Mutating a nanobody against the thioesterase PaaI

The target is PaaI, a bacterial hydroxyphenylacetyl-CoA thioesterase. The binding site is a surface of strands with an adjoining loop, and the binder is a 117-residue nanobody. All structures and binding changes described here are computational predictions, not experimental observations.

Target sequence: MYEHDPASCGAGMVLESAGIGRARLSMQVRADMMNGHGTCHGGFVFMLADSAFQFACNSRNELTVAAADAIEFVRPGHTGDVLTAEAVERSLAGRSGVYDIAVTNQAGDIVALFRGKSRRIRGTVVPEAPETPEAESSR

Starting nanobody: QVQLQESGGGLVQPGGSLRLSCAASGSTSSVFKYGWYRQAPGKQRELVAAIYDDGDTSYADSVKGRFTISRDNAKNTVYLQMNSLKPEDTAVYYCTAFILYEFKHYWGQGTQVTVSS

Here is the predicted structure of the unmutated complex.
Amino acid sequence: MYEHDPASCGAGMVLESAGIGRARLSMQVRADMMNGHGTCHGGFVFMLADSAFQFACNSRNELTVAAADAIEFVRPGHTGDVLTAEAVERSLAGRSGVYDIAVTNQAGDIVALFRGKSRRIRGTVVPEAPETPEAESSR
Amino acid sequence: QVQLQESGGGLVQPGGSLRLSCAASGSTSSVFKYGWYRQAPGKQRELVAAIYDDGDTSYADSVKGRFTISRDNAKNTVYLQMNSLKPEDTAVYYCTAFILYEFKHYWGQGTQVTVSS
Repeated sequence: MYEHDPASCGAGMVLESAGIGRARLSMQVRADMMNGHGTCHGGFVFMLADSAFQFACNSRNELTVAAADAIEFVRPGHTGDVLTAEAVERSLAGRSGVYDIAVTNQAGDIVALFRGKSRRIRGTVVPEAPETPEAESSR
Repeated sequence: QVQLQESGGGLVQPGGSLRLSCAASGSTSSVFKYGWYRQAPGKQRELVAAIYDDGDTSYADSVKGRFTISRDNAKNTVYLQMNSLKPEDTAVYYCTAFILYEFKHYWGQGTQVTVSS
């Protein structure tokens, strides 16, 4: 699945594996990702887990968004760590899905636990909207 | 609950081979991934290889092409075939099992691998 994701690209995230209802992403923790305490900012840890969740819940090529996310930070990340987020689908019921994501470091220590609740928007192909009356510059 | 027991460690010359085994028992159908980690004295523990419930594998760059992780579902056993061993592969090797929905790693006791002439 091709997707444009500037935030994930900017953080240096690498998609390691993807499948139906599952994804694995990695990110090396850089010095510029530190919080005021000198550990990896929780926002970067959250973004990694959320990116894995997004790949997993959109794996069926049906437009799906996060309805709720919850994270538990278990252990700090440090500069030079390689964090891996592994997402797996736990359930689907109608338009709602539940996904579990574990974030681990290179030593196998759990850094964060994440649960994503997804919602499929529009149960069918999203209709193509006509272009606005003011056409975009590049054609 | 998962219990893990490693075997197959030992002393080997550079360039040699070893096969590590990890026998798993308990709630093994719930395991999301099995892994091998290693820790040399004074070093941080590091991932060596992992095998997932869908058959996907991953390897540390330092062992790619030399090590192969596999499993025998009938025996509930995970293997690490280690070829072309180098002195820097000397470490205690740990088998792990991760049950994602419990957010829990289970660890074996470790088996020593020593590569020296």

Residues are numbered sequentially along each chain, without an antibody numbering scheme. The nanobody's CDR2 faces the charged target residues R22, R24 and E86. Its CDR3 lies across target V88, A102 and L113, while its framework meets the target loop from Q106 to I110. Every mutation is in the nanobody, and each step is compared with the working design, the best one so far.

1. T57→R leaves the modelled interaction about as strong as before. This CDR2 threonine only grazes target R24, and the arginine finds no lasting partner, so its charge appears to go unused. T57 stays.

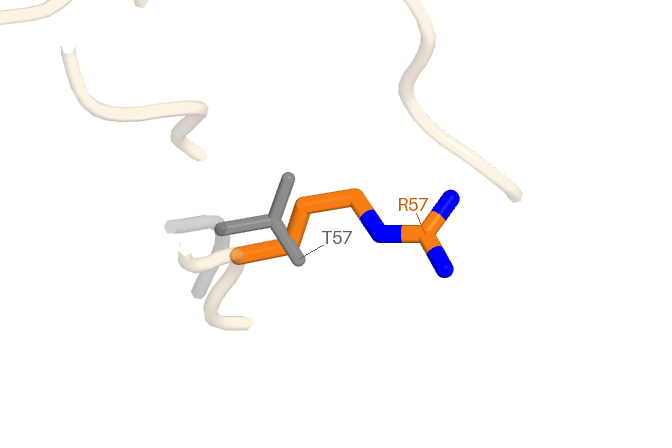
T57→R, with no target residue near enough to draw; close-ups show old side chains in gray, new ones in orange and target residues in blue. Throughout, dashed lines are the polar contacts of just the one model drawn; the discussion ignores those that don't recur across predictions.

2. With F103→L, the modelled interaction gets weaker. The CDR3 phenylalanine rests against target D100, A102 and L113, whereas the leucine variant cannot be placed reliably. Leucine is also hydrophobic, but may be too short to span this patch. F103 stays.

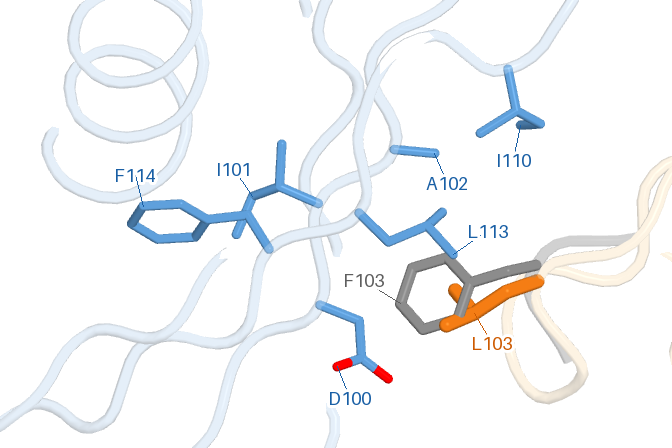
F103→L beside target D100, A102 and L113.

3. Y101→I/F103→Y scores about level with the working design. In CDR3, isoleucine leans on target R90 as the tyrosine did. The new Y103 still covers target A102 and L113 and adds hydrogen bonds to target D100 and the F114 backbone. These bonds bring no net predicted gain, although the two mutations could be offsetting each other. Neither is kept.

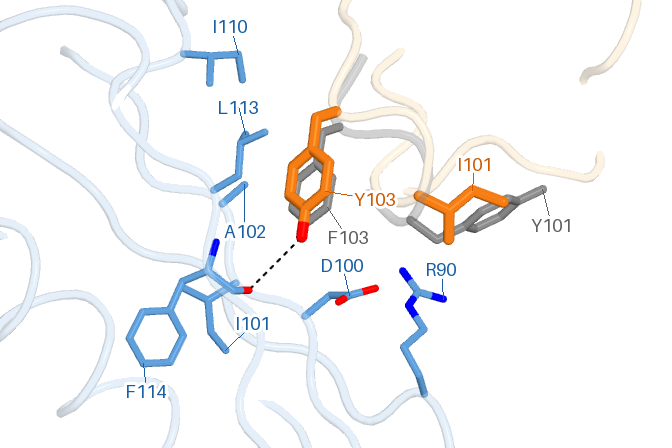
Y101→I/F103→Y with target R90, D100, A102, L113 and F114.

4. The modelled interface deteriorates sharply with Y52→Q/S58→T, both in CDR2. Y52 lies against target R24 and E86 and hydrogen-bonds to the latter, while S58 only brushes R24. The variant has no dependable pose. Loss of the well-engaged ring is the likelier cause, but the pair does not separate the effects. Both are discarded.

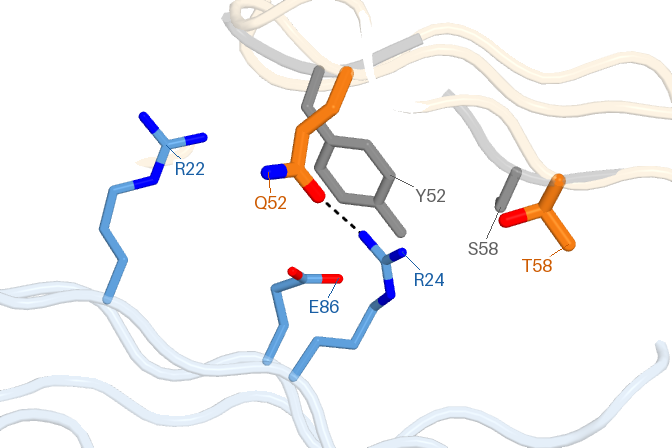
Y52→Q/S58→T near target R22, R24 and E86.

5. I99→F/L100→I makes the modelled interaction much stronger. Neither residue at CDR3 position 99 holds a steady target contact. I100 keeps the leucine's packing on target V88 and A102 but trades target D100 for E86. Next door, nanobody Y101 gains contact with target V88 and a hydrogen bond to the E89 backbone. The pair may settle the loop more closely on the strands, though neither mutation can be credited alone. Both enter the working design.

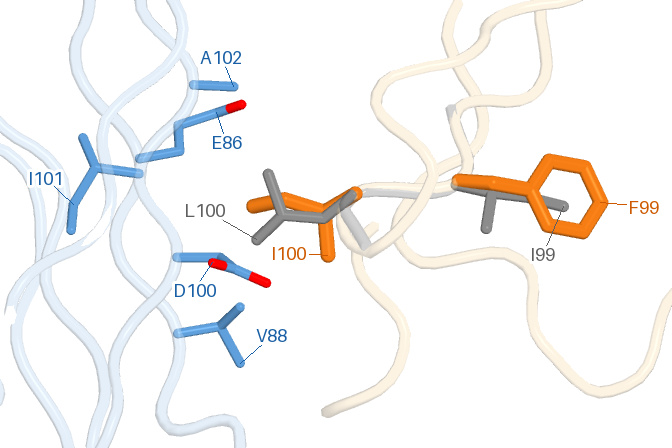
I99→F/L100→I with target E86, V88, D100 and A102.

6. For D54→W/F103→Y, the predicted effect is negative. In CDR2, tryptophan still touches target R22 but cannot make the aspartate's salt bridge. Nanobody D56 also loses its salt bridge to target R24, and nanobody K33 its packing on target E86. Y103 forms the same hydrogen bonds as in step 3, so the disturbed charge pairs are the more plausible explanation. The pair is dropped.

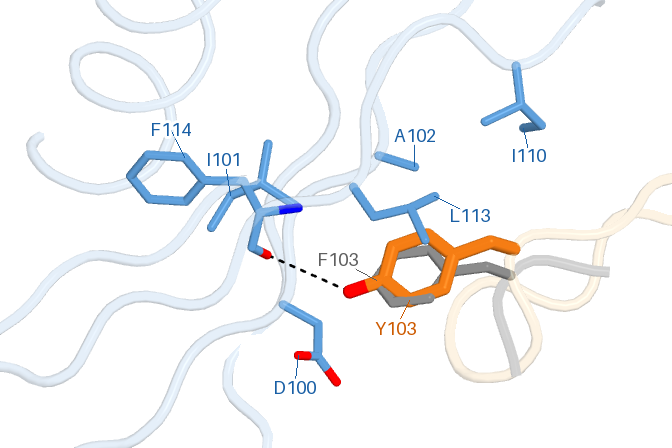
The F103→Y mutation beside target D100, A102, L113 and F114.

7. Y101→D scores far below the working design. The tyrosine covers target V88, R90 and D100 and bonds to the E89 backbone, but aspartate hardly reaches R90, and other contacts rearrange. An acid might seem a good match for arginine, yet it probably sacrifices nonpolar packing while bringing negative charge near target D100. Y101 stays.

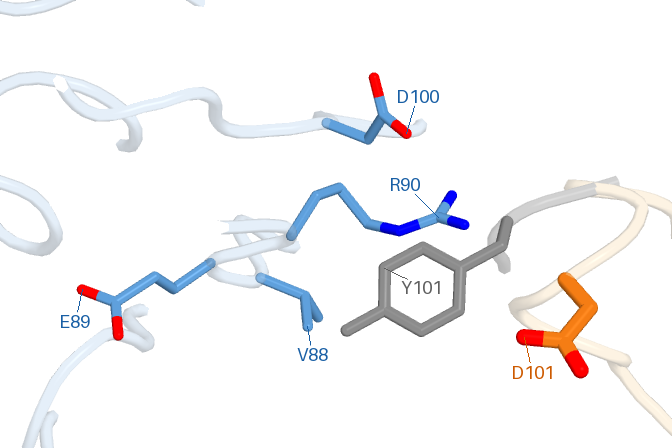
Y101→D among target V88, E89, R90 and D100.

8. D53→S weakens the modelled interaction. The CDR2 aspartate forms a salt bridge with target R22, whereas serine makes no stable contact, and neighboring D54 stops packing on that arginine. A small neutral side chain seems unable to stand in for the charge. D53 is retained.

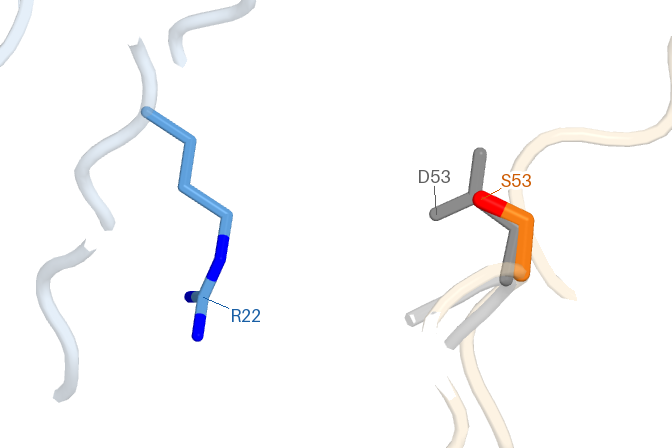
D53→S next to target R22.

9. With D54→E, the modelled interface deteriorates. Glutamate preserves both the packing and the salt bridge with target R22. Elsewhere, nanobody F32 gains contact with R22 and K33 loses its packing on target E86. The longer side chain may shift the fit, but the contacts give no clear explanation. D54 is retained.

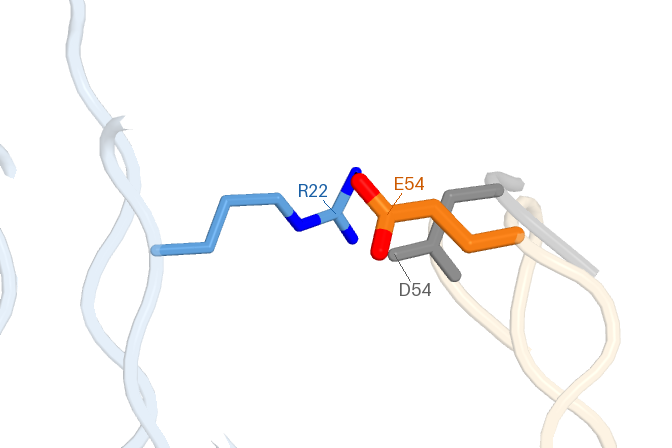
D54→E next to target R22.

10. The predicted effect of Y101→F is positive. Phenylalanine keeps the packing on target V88, R90 and D100 and extends it to E89. The hydrogen bond to the E89 backbone disappears, and the residue's own backbone bonds to target R90. This suggests that nonpolar coverage matters here and the hydroxyl is dispensable. F101 joins the working design.

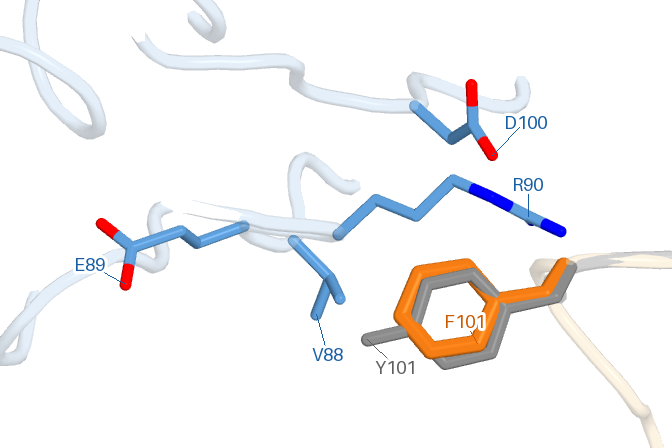
Y101→F among target V88, E89, R90 and D100.

11. S58→K/F103→R scores above the working design. Where serine only skimmed target R24, lysine packs against it and forms a salt bridge with target E16. R103 gives up the ring's contacts with target D100, I101 and A102, keeps L113, and reaches a salt bridge with target E72. Nanobody I100 shifts from target E86 toward D100 and I101. The new charge pairs may outweigh repulsion between K58 and target R24, and between R103 and target R115. Both mutations are carried forward.

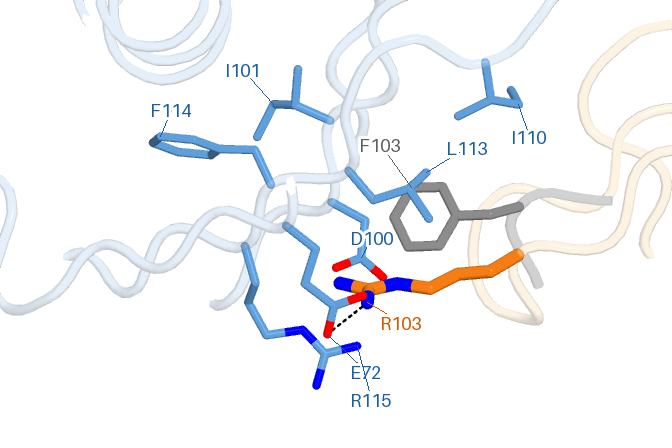
The F103→R mutation with target E72, D100, L113 and R115.

12. Under K58→D/I100→V, the modelled interaction gets much weaker, and no convincing pose emerges. Aspartate puts a negative charge where lysine paired with target E16. Valine shortens a side chain that packed on target V88, D100, I101 and A102. Either change could be responsible, and both are rejected.

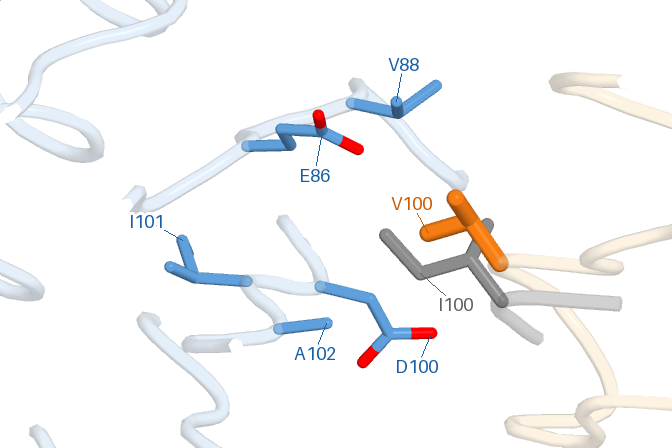
The I100→V mutation with target E86, V88, D100, I101 and A102.

13. Y52→R has a strongly negative predicted effect. The tyrosine packs against and hydrogen-bonds to both target R24 and E86, while the arginine variant lacks a trustworthy pose. Arginine could in principle pair with E86, but would sit beside the like charge of R24. Together with step 4, this suggests that the spot favors an uncharged aromatic ring. Y52 stays.

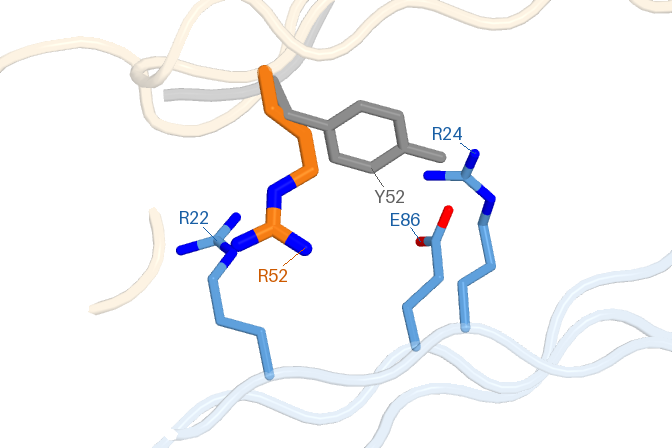
Y52→R, with the variant overlaid on the earlier design's pose, near target R22, R24 and E86.

14. The modelled interface improves with H105→Q in CDR3. Glutamine preserves the histidine's hydrogen bond to the target G108 backbone and adds packing on target I110, although framework L47 loses its backbone bond to target Q106. The flexible amide side chain probably fits this loop more snugly. Q105 is adopted.

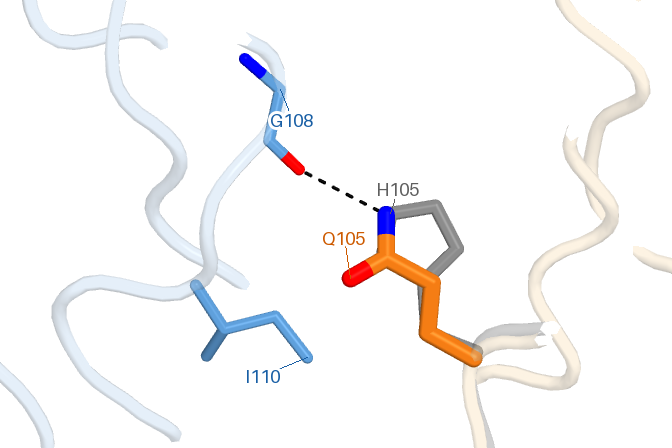
H105→Q beside target G108 and I110.

15. K58→S makes no appreciable difference to the modelled interaction. The salt bridge to target E16 goes, but so does the like-charge approach to target R24, and nanobody L47 regains its backbone bond to target Q106. These changes may cancel, which points to R103 as the likelier source of the gain in step 11. K58 stays.

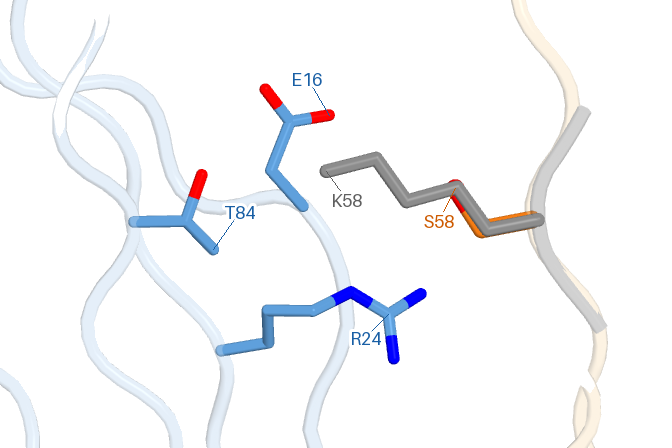
K58→S near target E16, R24 and T84.

The best design is the one from step 14, carrying S58→K/I99→F/L100→I/Y101→F/F103→R/H105→Q. It scores far above the starting nanobody, and its interface is predicted with confidence.

Final nanobody: QVQLQESGGGLVQPGGSLRLSCAASGSTSSVFKYGWYRQAPGKQRELVAAIYDDGDTKYADSVKGRFTISRDNAKNTVYLQMNSLKPEDTAVYYCTAFFIFERKQYWGQGTQVTVSS

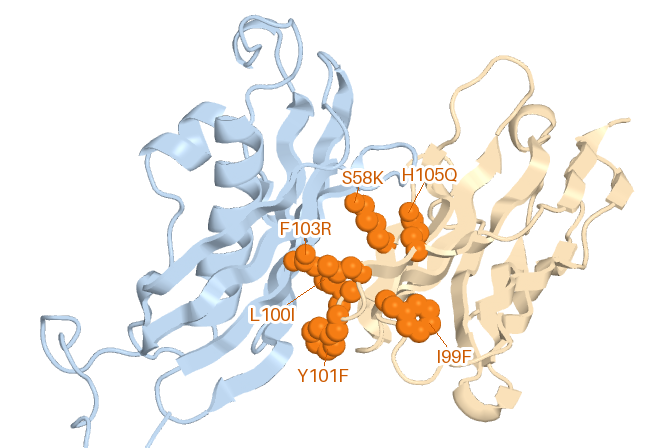
The final complex, with the target in pale blue, the nanobody in pale orange and side chains that differ from the start as orange spheres.

Against this target, the predictions favor a CDR2 with aspartates at 53 and 54 facing target R22, and tyrosine at 52 against target R24 and E86. In CDR3 they favor nonpolar packing around target V88, from I100 (introduced together with F99) and F101. Position 103 does best with a long, positive side chain that reaches target E72 while touching L113, and position 105 with glutamine against target G108 and I110. Nanobody K33, D56 and framework R45 supply further salt bridges, to target E86, R24 and D109 respectively, but were never varied. Positive charge at 57 or 58 offers little.

The predictions argue against replacing Y52, neutralizing D53, enlarging D54, putting an acid at 101, shortening 103 to leucine, or combining an acid at 58 with valine at 100.